Designing an antibody Fv against a DUF4258 domain-containing protein from Saganbacteria

Target sequence: MLVYHPHAEKQLTERGIAKAEVERVINKPHQVLTTGIPGRQVAQKILSKGGKRFLYRVVYAIENTTKIVITAYRTSKIKKYLREVYNEG

Starting Fv: VH: EVQLVESGAEVKKPGSSVKVSCMASGGISKDDVFSWVRQAPGQGLEWMGGILLTFRDTNYAQKFQGRVTITADASTSTVYMELSSLRSEDTAVYYCAREYYNDDDDYFTFALDVWGQGTTVTVSS VL: QSALTQPASLSGSPGQSITISCSGSSSNNLGDADVSWYQQHPGKAPKLIIYDNNKRFSGVSDRLSGSKSGTTASLTISGLQAEDEADYYCSSGTDSGIVVFGGGTKLTVL

The two are predicted to dock like this:
Amino acid sequence: MLVYHPHAEKQLTERGIAKAEVERVINKPHQVLTTGIPGRQVAQKILSKGGKRFLYRVVYAIENTTKIVITAYRTSKIKKYLREVYNEG
Amino acid sequence: EVQLVESGAEVKKPGSSVKVSCMASGGISKDDVFSWVRQAPGQGLEWMGGILLTFRDTNYAQKFQGRVTITADASTSTVYMELSSLRSEDTAVYYCAREYYNDDDDYFTFALDVWGQGTTVTVSS
Amino acid sequence: QSALTQPASLSGSPGQSITISCSGSSSNNLGDADVSWYQQHPGKAPKLIIYDNNKRFSGVSDRLSGSKSGTTASLTISGLQAEDEADYYCSSGTDSGIVVFGGGTKLTVL
Repeated sequence: MLVYHPHAEKQLTERGIAKAEVERVINKPHQVLTTGIPGRQVAQKILSKGGKRFLYRVVYAIENTTKIVITAYRTSKIKKYLREVYNEG
Repeated sequence: EVQLVESGAEVKKPGSSVKVSCMASGGISKDDVFSWVRQAPGQGLEWMGGILLTFRDTNYAQKFQGRVTITADASTSTVYMELSSLRSEDTAVYYCAREYYNDDDDYFTFALDVWGQGTTVTVSS
Repeated sequence: QSALTQPASLSGSPGQSITISCSGSSSNNLGDADVSWYQQHPGKAPKLIIYDNNKRFSGVSDRLSGSKSGTTASLTISGLQAEDEADYYCSSGTDSGIVVFGGGTKLTVL
């Protein structure tokens, strides 16, 4: 079960990201990454929309068994984004 | 210049399986997306499924769900399509194709820019 | 039948212009989805000619152009030549991540 931070609800609306898309990312991610902030993770997944592919990233925290969505965003620039992530290593 | 080279023609009996290979002469990038498209004699193009190599994620047309498996082997730069429980209506030319990535604007399309020559699979008893 | 509807056949005379339509059905109206077009000569693999509704793929003649208005995409071929005689397919990717093709249009140059 997902809980949404009020800030996340505002950002989802502003960015045109449906809660159903967030659920698809969190429930069966392509990849889960850690952040520099303890207790926070990023689930990411490539989804299709409007005849294009997008990388969706959902930042969430885990409290007990509850996942709390903090923010979400997407980008069509998948190769550029993945190259930047790998080069941080 | 990337070329997709498919395996040779196959003659199969109903109820059997076929596995078609597609080798990318320029190699497979970890970001490539490949599709399999078939064309029955005198008929149009029919998308069967695809594989996103970044995460080895597959997606299949509902018609083929449960009968088709798409895989890839990076060490041989080869993508495979296996179709099981063959029927006579599976007689077709099977194409592999690569999805076009727009380098200038840095995004994936669903357009297929490089195609194999096609593999004829004939299913008859 | 096909999720994208094309006329089954069209014909034109050398030098004329012809337009091939591609429209969604009630189950797939194309909406905001980008459309691509392919040309296929007999016995050959398809070739990508148009992507993103109106962008010509590398090496494609400027006699071929694409457009999209609402839920209908169009491929226009001007200055028809014998080599344009082929089958033409429109295609789009859906939000579920699958690809759909139109039924195809056989273009004859008389």

All structures and binding outcomes here are computational predictions, not experimental measurements. Numbering is sequential along each chain, and residues not marked VH or VL belong to the target.

What happens with isoleucine in place of VH Val33 (CDR-H1) and glutamine in place of VH Phe108 (CDR-H3)? The modelled interface improves, making this candidate the incumbent. The longer isoleucine rests against Arg53, which valine only grazed. Glutamine gives up the ring's contacts with Ile78 and Lys79 but keeps Arg53, adding a hydrogen bond between their backbones. A closer fit around Arg53 may explain the gain, though neither mutation is isolated.

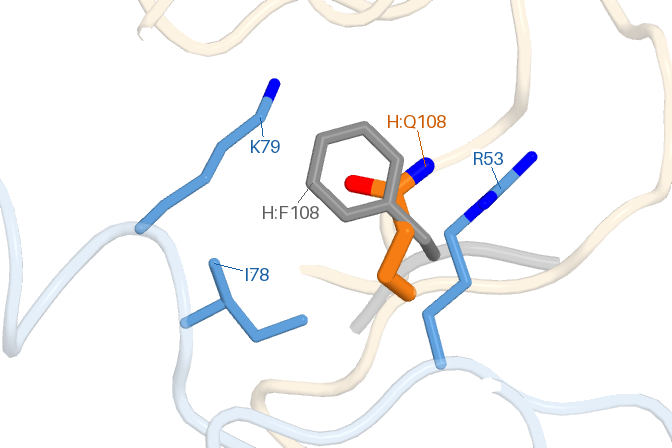
Glutamine (orange) replaces VH Phe108 (gray) beside the target's Arg53, Ile78 and Lys79 (blue). The close-ups each come from a single predicted structure, whose polar contacts are dashed; the discussion ignores those that don't recur across predictions.

How does a candidate fare with glutamates in place of VH Ser29 (CDR-H1) and VH Leu52 (CDR-H2), plus proline in place of VL Asp95 (CDR-L3)? Predicted affinity is much lower. VH Glu29 hardly reaches Arg83, and VH Glu52 puts a charge against hydrophobic Ile46, where leucine is a more natural partner. Proline loses the aspartate's hydrogen bond to the Gly50 backbone. Either of the last two changes could be costly.

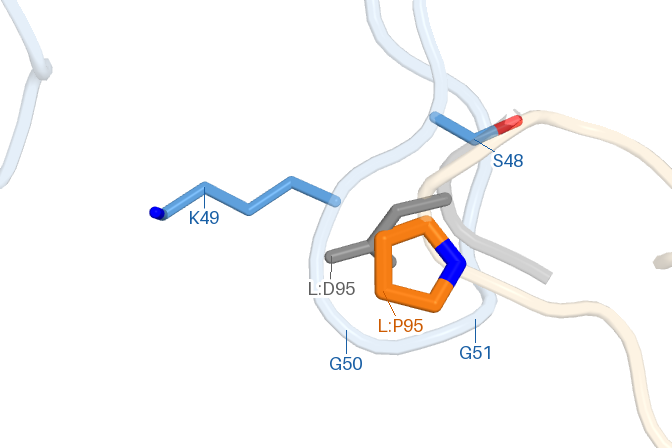
Proline replaces VL Asp95 near target residues Ser48 through Gly51.

What about histidine in place of VH Phe55 (CDR-H2) and leucine in place of VH Phe110 (CDR-H3)? The pair underperforms the incumbent in silico. Histidine hydrogen-bonds to Tyr86 and the His30 backbone but abandons Gln31 and Ile46. Leucine keeps Gly51, Lys52 and Arg53 while losing Ser48. The new polar bonds apparently do not repay the lost packing.

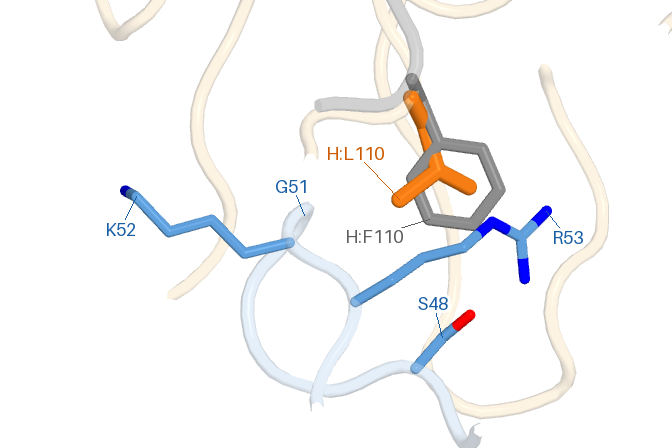
Leucine replaces VH Phe110 beside Ser48, Gly51, Lys52 and Arg53.

What follows from glycine in place of VH Lys30 (CDR-H1) and alanine in place of VH Leu52? The predicted effect is negative. Lysine lay against Tyr86 and leucine against Ile46, and neither small replacement holds a steady contact. Backbone bonds to Lys79 and Gly50 appear elsewhere, but probably cannot offset the uncovered hydrophobic surface.

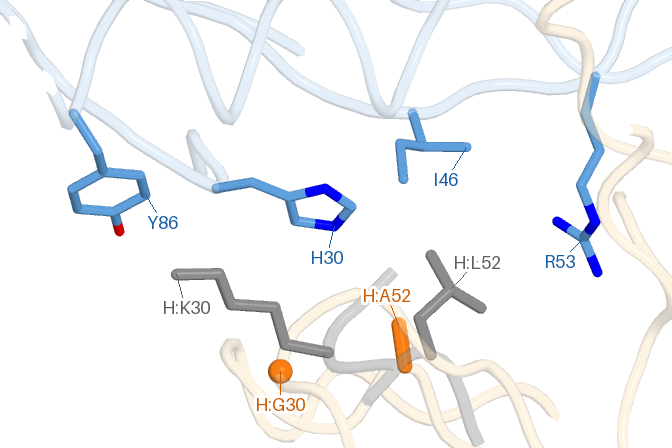
Alanine replaces VH Leu52 and glycine replaces VH Lys30, with His30, Ile46, Arg53 and Tyr86 shown.

How do tyrosine in place of VH Ser29 and histidine in place of VH Phe55 compare with the incumbent? The modelled interface deteriorates. Tyrosine, like serine, finds no lasting partner, while histidine retains only His30. Both candidates with this histidine lose the phenylalanine's contacts with Gln31 and Ile46, suggesting that the patch prefers a less polar ring.

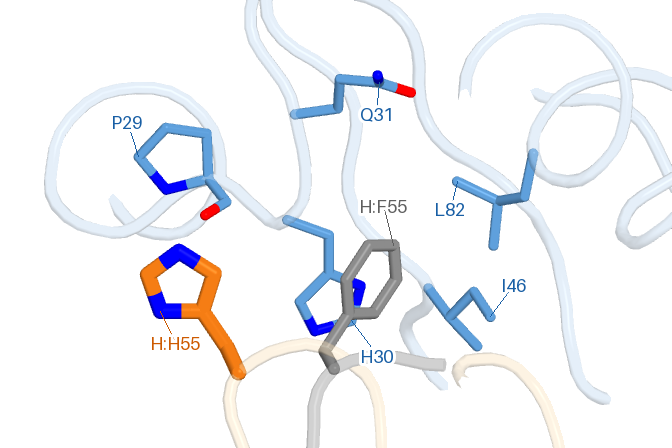
Histidine replaces VH Phe55 near His30, Gln31 and Ile46.

What comes of isoleucine in place of VH Leu52, leucine in place of VH Phe110 and isoleucine in place of VL Thr94 (CDR-L3)? Predicted affinity is higher, and all three carry forward. VH Ile52 preserves the hydrophobic contact with Ile46, and VH Leu110 keeps all the ring's partners, Ser48 included. VL Ile94 bonds to Ser48 through its backbone, where threonine merely brushed it, and the backbones of VL Asp95 and VL Gly97 join in. This closer engagement of CDR-L3 may account for the gain.

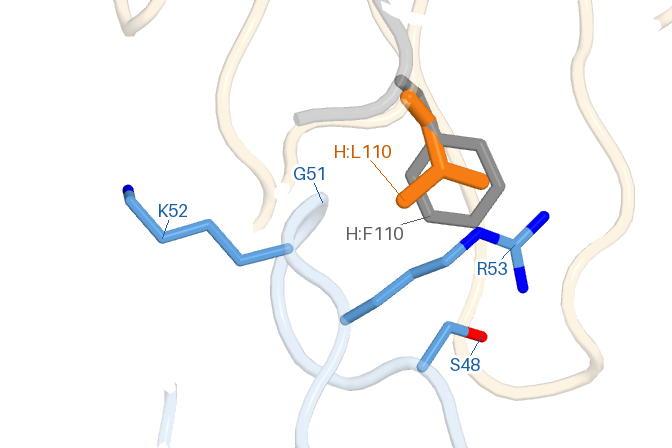
Leucine replaces VH Phe110, shown with Ser48, Gly51, Lys52 and Arg53.

What is the effect of threonines in place of VH Ile33 and VH Asp57 (CDR-H2), with phenylalanine in place of VL Asp95? The candidate underperforms badly in silico and has no reliably modelled binding position. The original residues packed against Arg53, hydrogen-bonded to His30, and bonded to Ser48 and Gly50, respectively. Disturbing all three sites may be too much, but the new contacts are unknown.

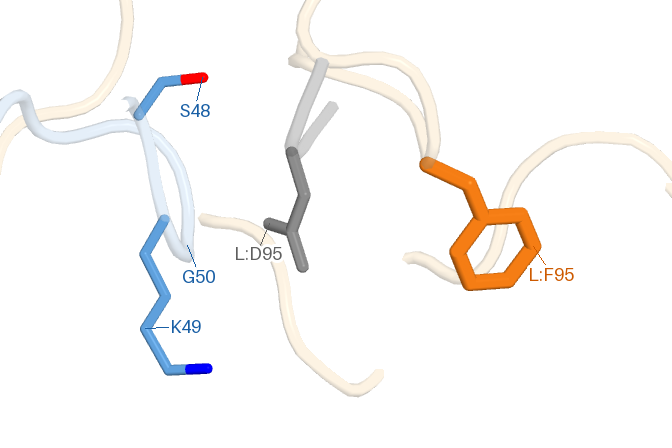
Phenylalanine replaces VL Asp95 near Ser48, Lys49 and Gly50, with the variant overlaid on the earlier pose.

Within CDR-H3, what do alanine in place of VH Tyr101 and aspartate in place of VH Tyr107 do? They are expected to hurt greatly. Alanine loses the ring's contact with Lys79, while aspartate trades packing on Lys52 for a salt bridge. VH Asp31 also loses its salt bridge to Arg83. Aromatic rings can cover a lysine's hydrocarbon stem, and an exposed charge pair may be a poor substitute.

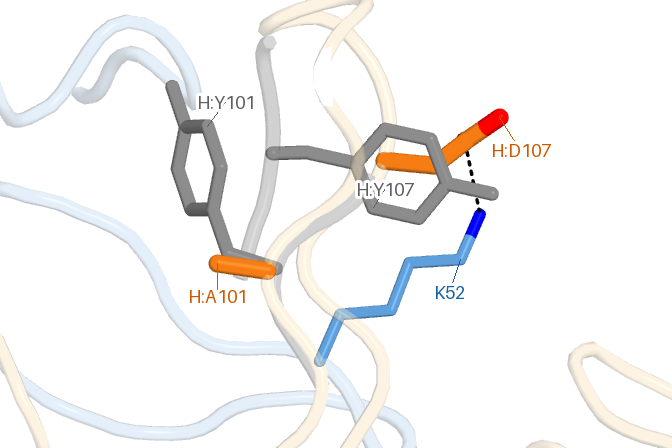
Aspartate replaces VH Tyr107 and alanine replaces VH Tyr101, with Lys52 shown and the old binder overlaid on the new pose.

Suppose the candidate has asparagines in place of VH Phe55 and VH Asp57? The predicted effect is strongly negative, and the placement of the Fv becomes uncertain. Phenylalanine covered His30, Gln31, Ile46 and Leu82, while aspartate hydrogen-bonded to His30. Removing both the ring and the neighboring charge plausibly unseats CDR-H2.

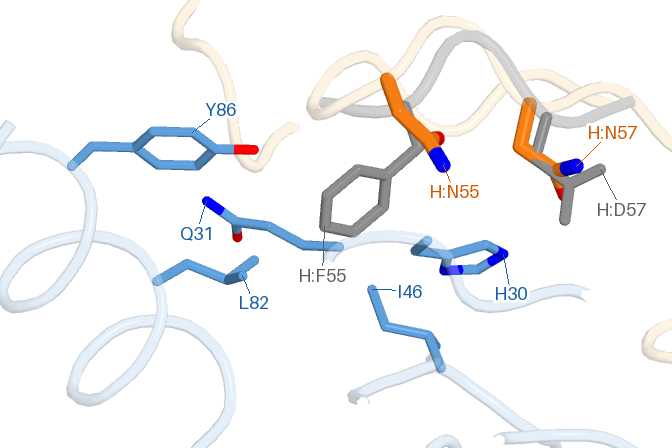
Asparagines replace VH Phe55 and VH Asp57 near His30, Gln31, Ile46 and Leu82.

What results from glutamate in place of VH Asp106 (CDR-H3) and tyrosine in place of VL Ala33 (CDR-L1)? The candidate outperforms the incumbent in silico and succeeds it. Aspartate only packed against Lys77, whereas the longer glutamate adds a salt bridge, and its backbone bonds to Ser76. Tyrosine lies against Gly50, which alanine scarcely reached. Together these seem to outweigh the loss of CDR-L3's backbone bonds to Ser48.

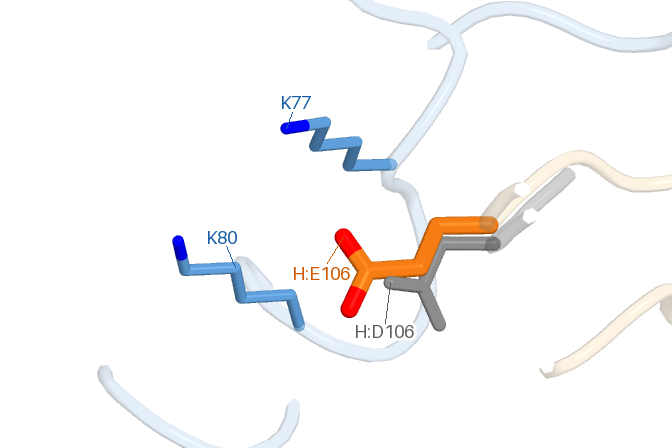
Glutamate replaces VH Asp106 near Lys77 and Lys80.

How does the Fv respond to arginine in place of VH Lys30, tyrosine in place of VH Asp32 (CDR-H1) and aspartate in place of VL Gly97 (CDR-L3)? Predicted affinity is lower. Arginine still touches Tyr86 but lacks the hydrogen bond lysine makes in the incumbent, and tyrosine loses a faint contact with Lys79. Aspartate, where glycine did little, bonds to Ser48 and pairs with Arg53. However, VL Asp95 releases Gly50 and VH Leu110 leaves Lys52, so the new bonds may displace useful ones.

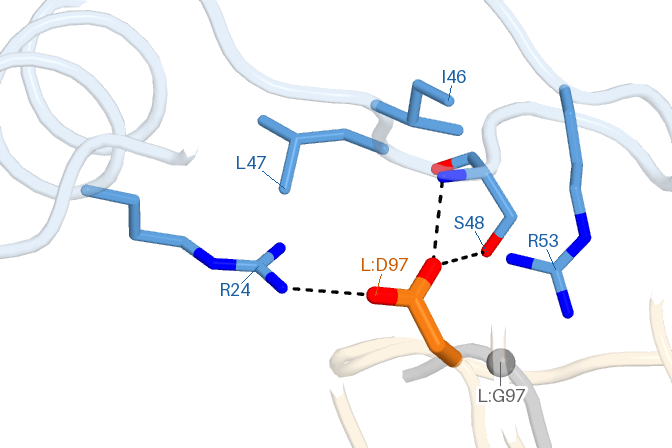
Aspartate replaces VL Gly97 near Arg24, Ser48 and Arg53.

What about alanine in place of VH Tyr101 with glutamate in place of VL Asp34 (CDR-L1)? The modelled interface deteriorates sharply. Alanine still touches Lys79 here, though it offers far less surface than tyrosine. Glutamate merely rests against Lys52, losing both the aspartate's salt bridge to it and the backbone bond with Gly50. The charge is unchanged, so side-chain length may matter at this tight spot.

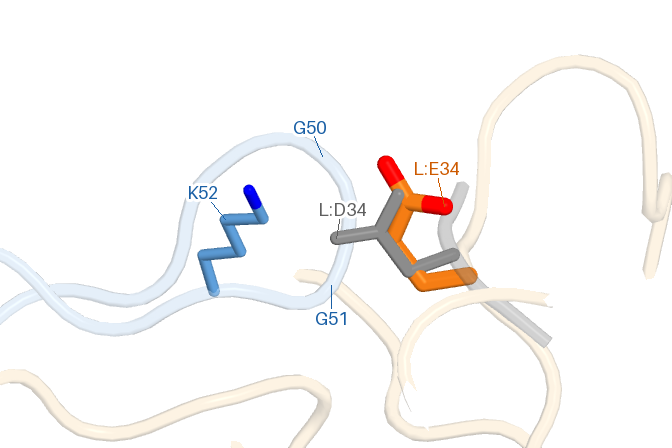
Glutamate replaces VL Asp34 beside Gly50, Gly51 and Lys52.

What happens with arginine in place of VH Lys30, aspartate in place of VH Glu106 and phenylalanine in place of VH Gln108? The combination is expected to hurt. Arginine loses Tyr86, and aspartate touches Lys77 and Lys80 without a salt bridge, which may explain the decline. Phenylalanine regains Ile78 and Lys79 and keeps the backbone bond with Arg53, so that bond does not require glutamine.

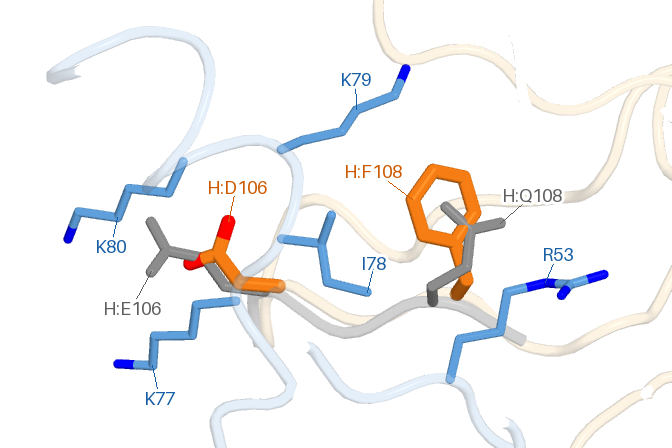
Phenylalanine replaces VH Gln108 and aspartate replaces VH Glu106, near Arg53 and Lys77 through Lys80.

How does a candidate do with tryptophan in place of VH Phe55, histidine in place of VH Tyr101 and asparagine in place of VL Asp95? It underperforms in silico. Tryptophan keeps His30, Ile46 and Leu82 but loses Gln31. Histidine still meets Lys79, and asparagine keeps the Gly50 bond while adding a backbone bond to Ser48. With so much preserved, the contacts offer no clear explanation.

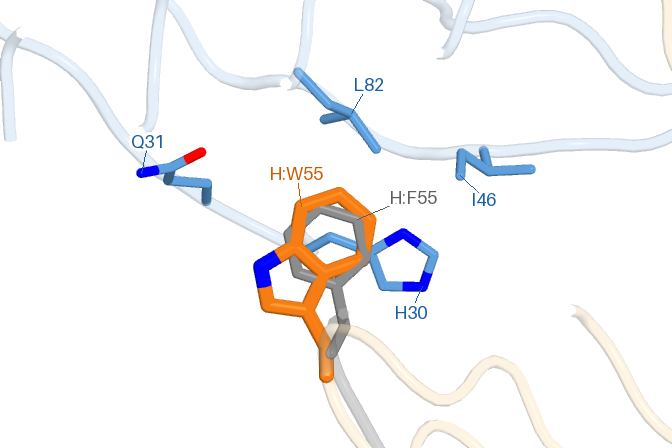
Tryptophan replaces VH Phe55 beside His30, Gln31, Ile46 and Leu82.

What is the effect of isoleucine in place of VH Thr54 (CDR-H2) and glutamine in place of VH Tyr107? Predicted affinity is essentially unchanged, and the incumbent stays. Isoleucine settles against Leu82 and Tyr86, where threonine only skimmed Leu82, and glutamine takes over the packing on Lys52. Both mutations may be neutral, or their effects may cancel.

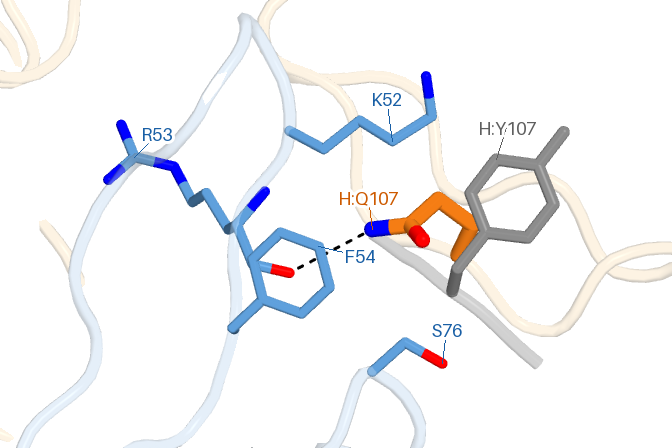
Glutamine replaces VH Tyr107 near Lys52, Arg53, Phe54 and Ser76.

What do arginine in place of VH Lys30 and aspartate in place of VL Gly97 do as a pair? The predicted effect is negative, even with VH Asp32 untouched. Arginine again lacks the hydrogen bond to Tyr86. Aspartate bonds to Ser48 and this time pairs with Arg24, while the VL Asp95 bond to Gly50 and the VH Leu110 contact with Lys52 vanish again. These recurring losses are the likeliest explanation.

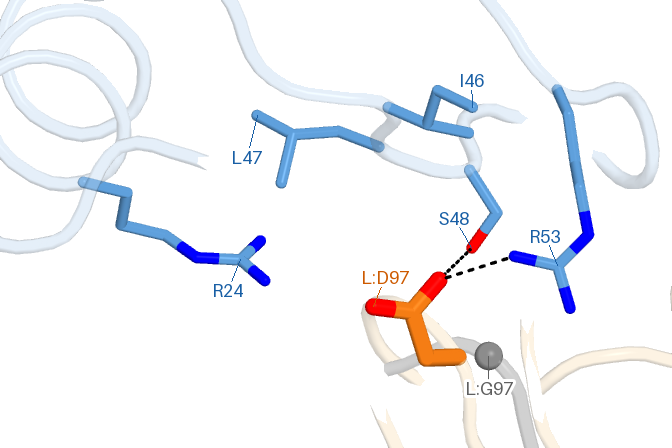
Aspartate replaces VL Gly97, shown with Arg24, Ser48 and Arg53.

The best design overall carries VH Ile33, Ile52, Glu106, Gln108 and Leu110, together with VL Tyr33 and Ile94. Its interface is confidently modelled, and its predicted affinity is much higher than that of the starting Fv.

Final Fv: VH: EVQLVESGAEVKKPGSSVKVSCMASGGISKDDIFSWVRQAPGQGLEWMGGIILTFRDTNYAQKFQGRVTITADASTSTVYMELSSLRSEDTAVYYCAREYYNDDDEYQTLALDVWGQGTTVTVSS VL: QSALTQPASLSGSPGQSITISCSGSSSNNLGDYDVSWYQQHPGKAPKLIIYDNNKRFSGVSDRLSGSKSGTTASLTISGLQAEDEADYYCSSGIDSGIVVFGGGTKLTVL

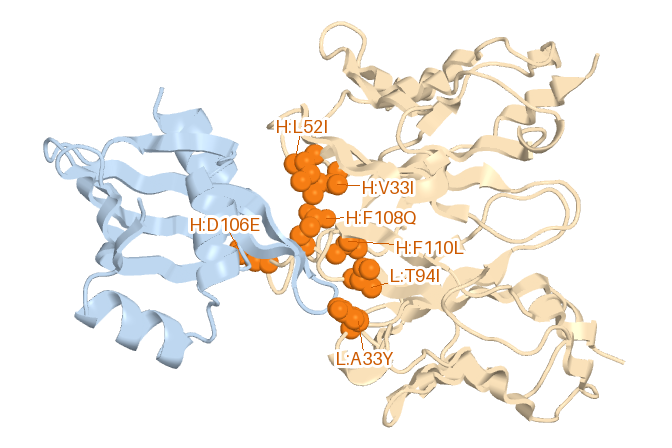
The final complex shows the target in pale blue, the binder in pale orange and the side chains that differ from the start as orange spheres.

Because the mutations came in groups, individual preferences remain inferences. The predictions favor hydrophobic cover for Ile46 and its surroundings, from isoleucine or leucine at VH 52 and phenylalanine at VH 55. Nearby, they favor VH Asp57 bonding to His30 and VH Lys30 bonding to Tyr86.

On the target's basic surface, they favor both packing and well-placed acids. VH Ile33, Gln108 and Leu110 surround Arg53, and VH Tyr101 covers Lys79. VH Glu99 pairs with Arg53, VH Glu106 with Lys77, and VL Asp34 and VL Asp52 with Lys52. The exposed backbone of the Gly50 and Gly51 loop takes hydrogen bonds from VL Asp34, Gly93 and Asp95, with VL Tyr33 alongside.

The predictions argue against a charged or tiny residue at VH 52, a polar one at VH 55, alanine at VH 101, arginine at VH 30, a longer acid at VL 34, and proline or phenylalanine at VL 95. They also discourage adding acids, as at VL 97 or VH 107, when the new salt bridge comes at the expense of existing packing or hydrogen bonds.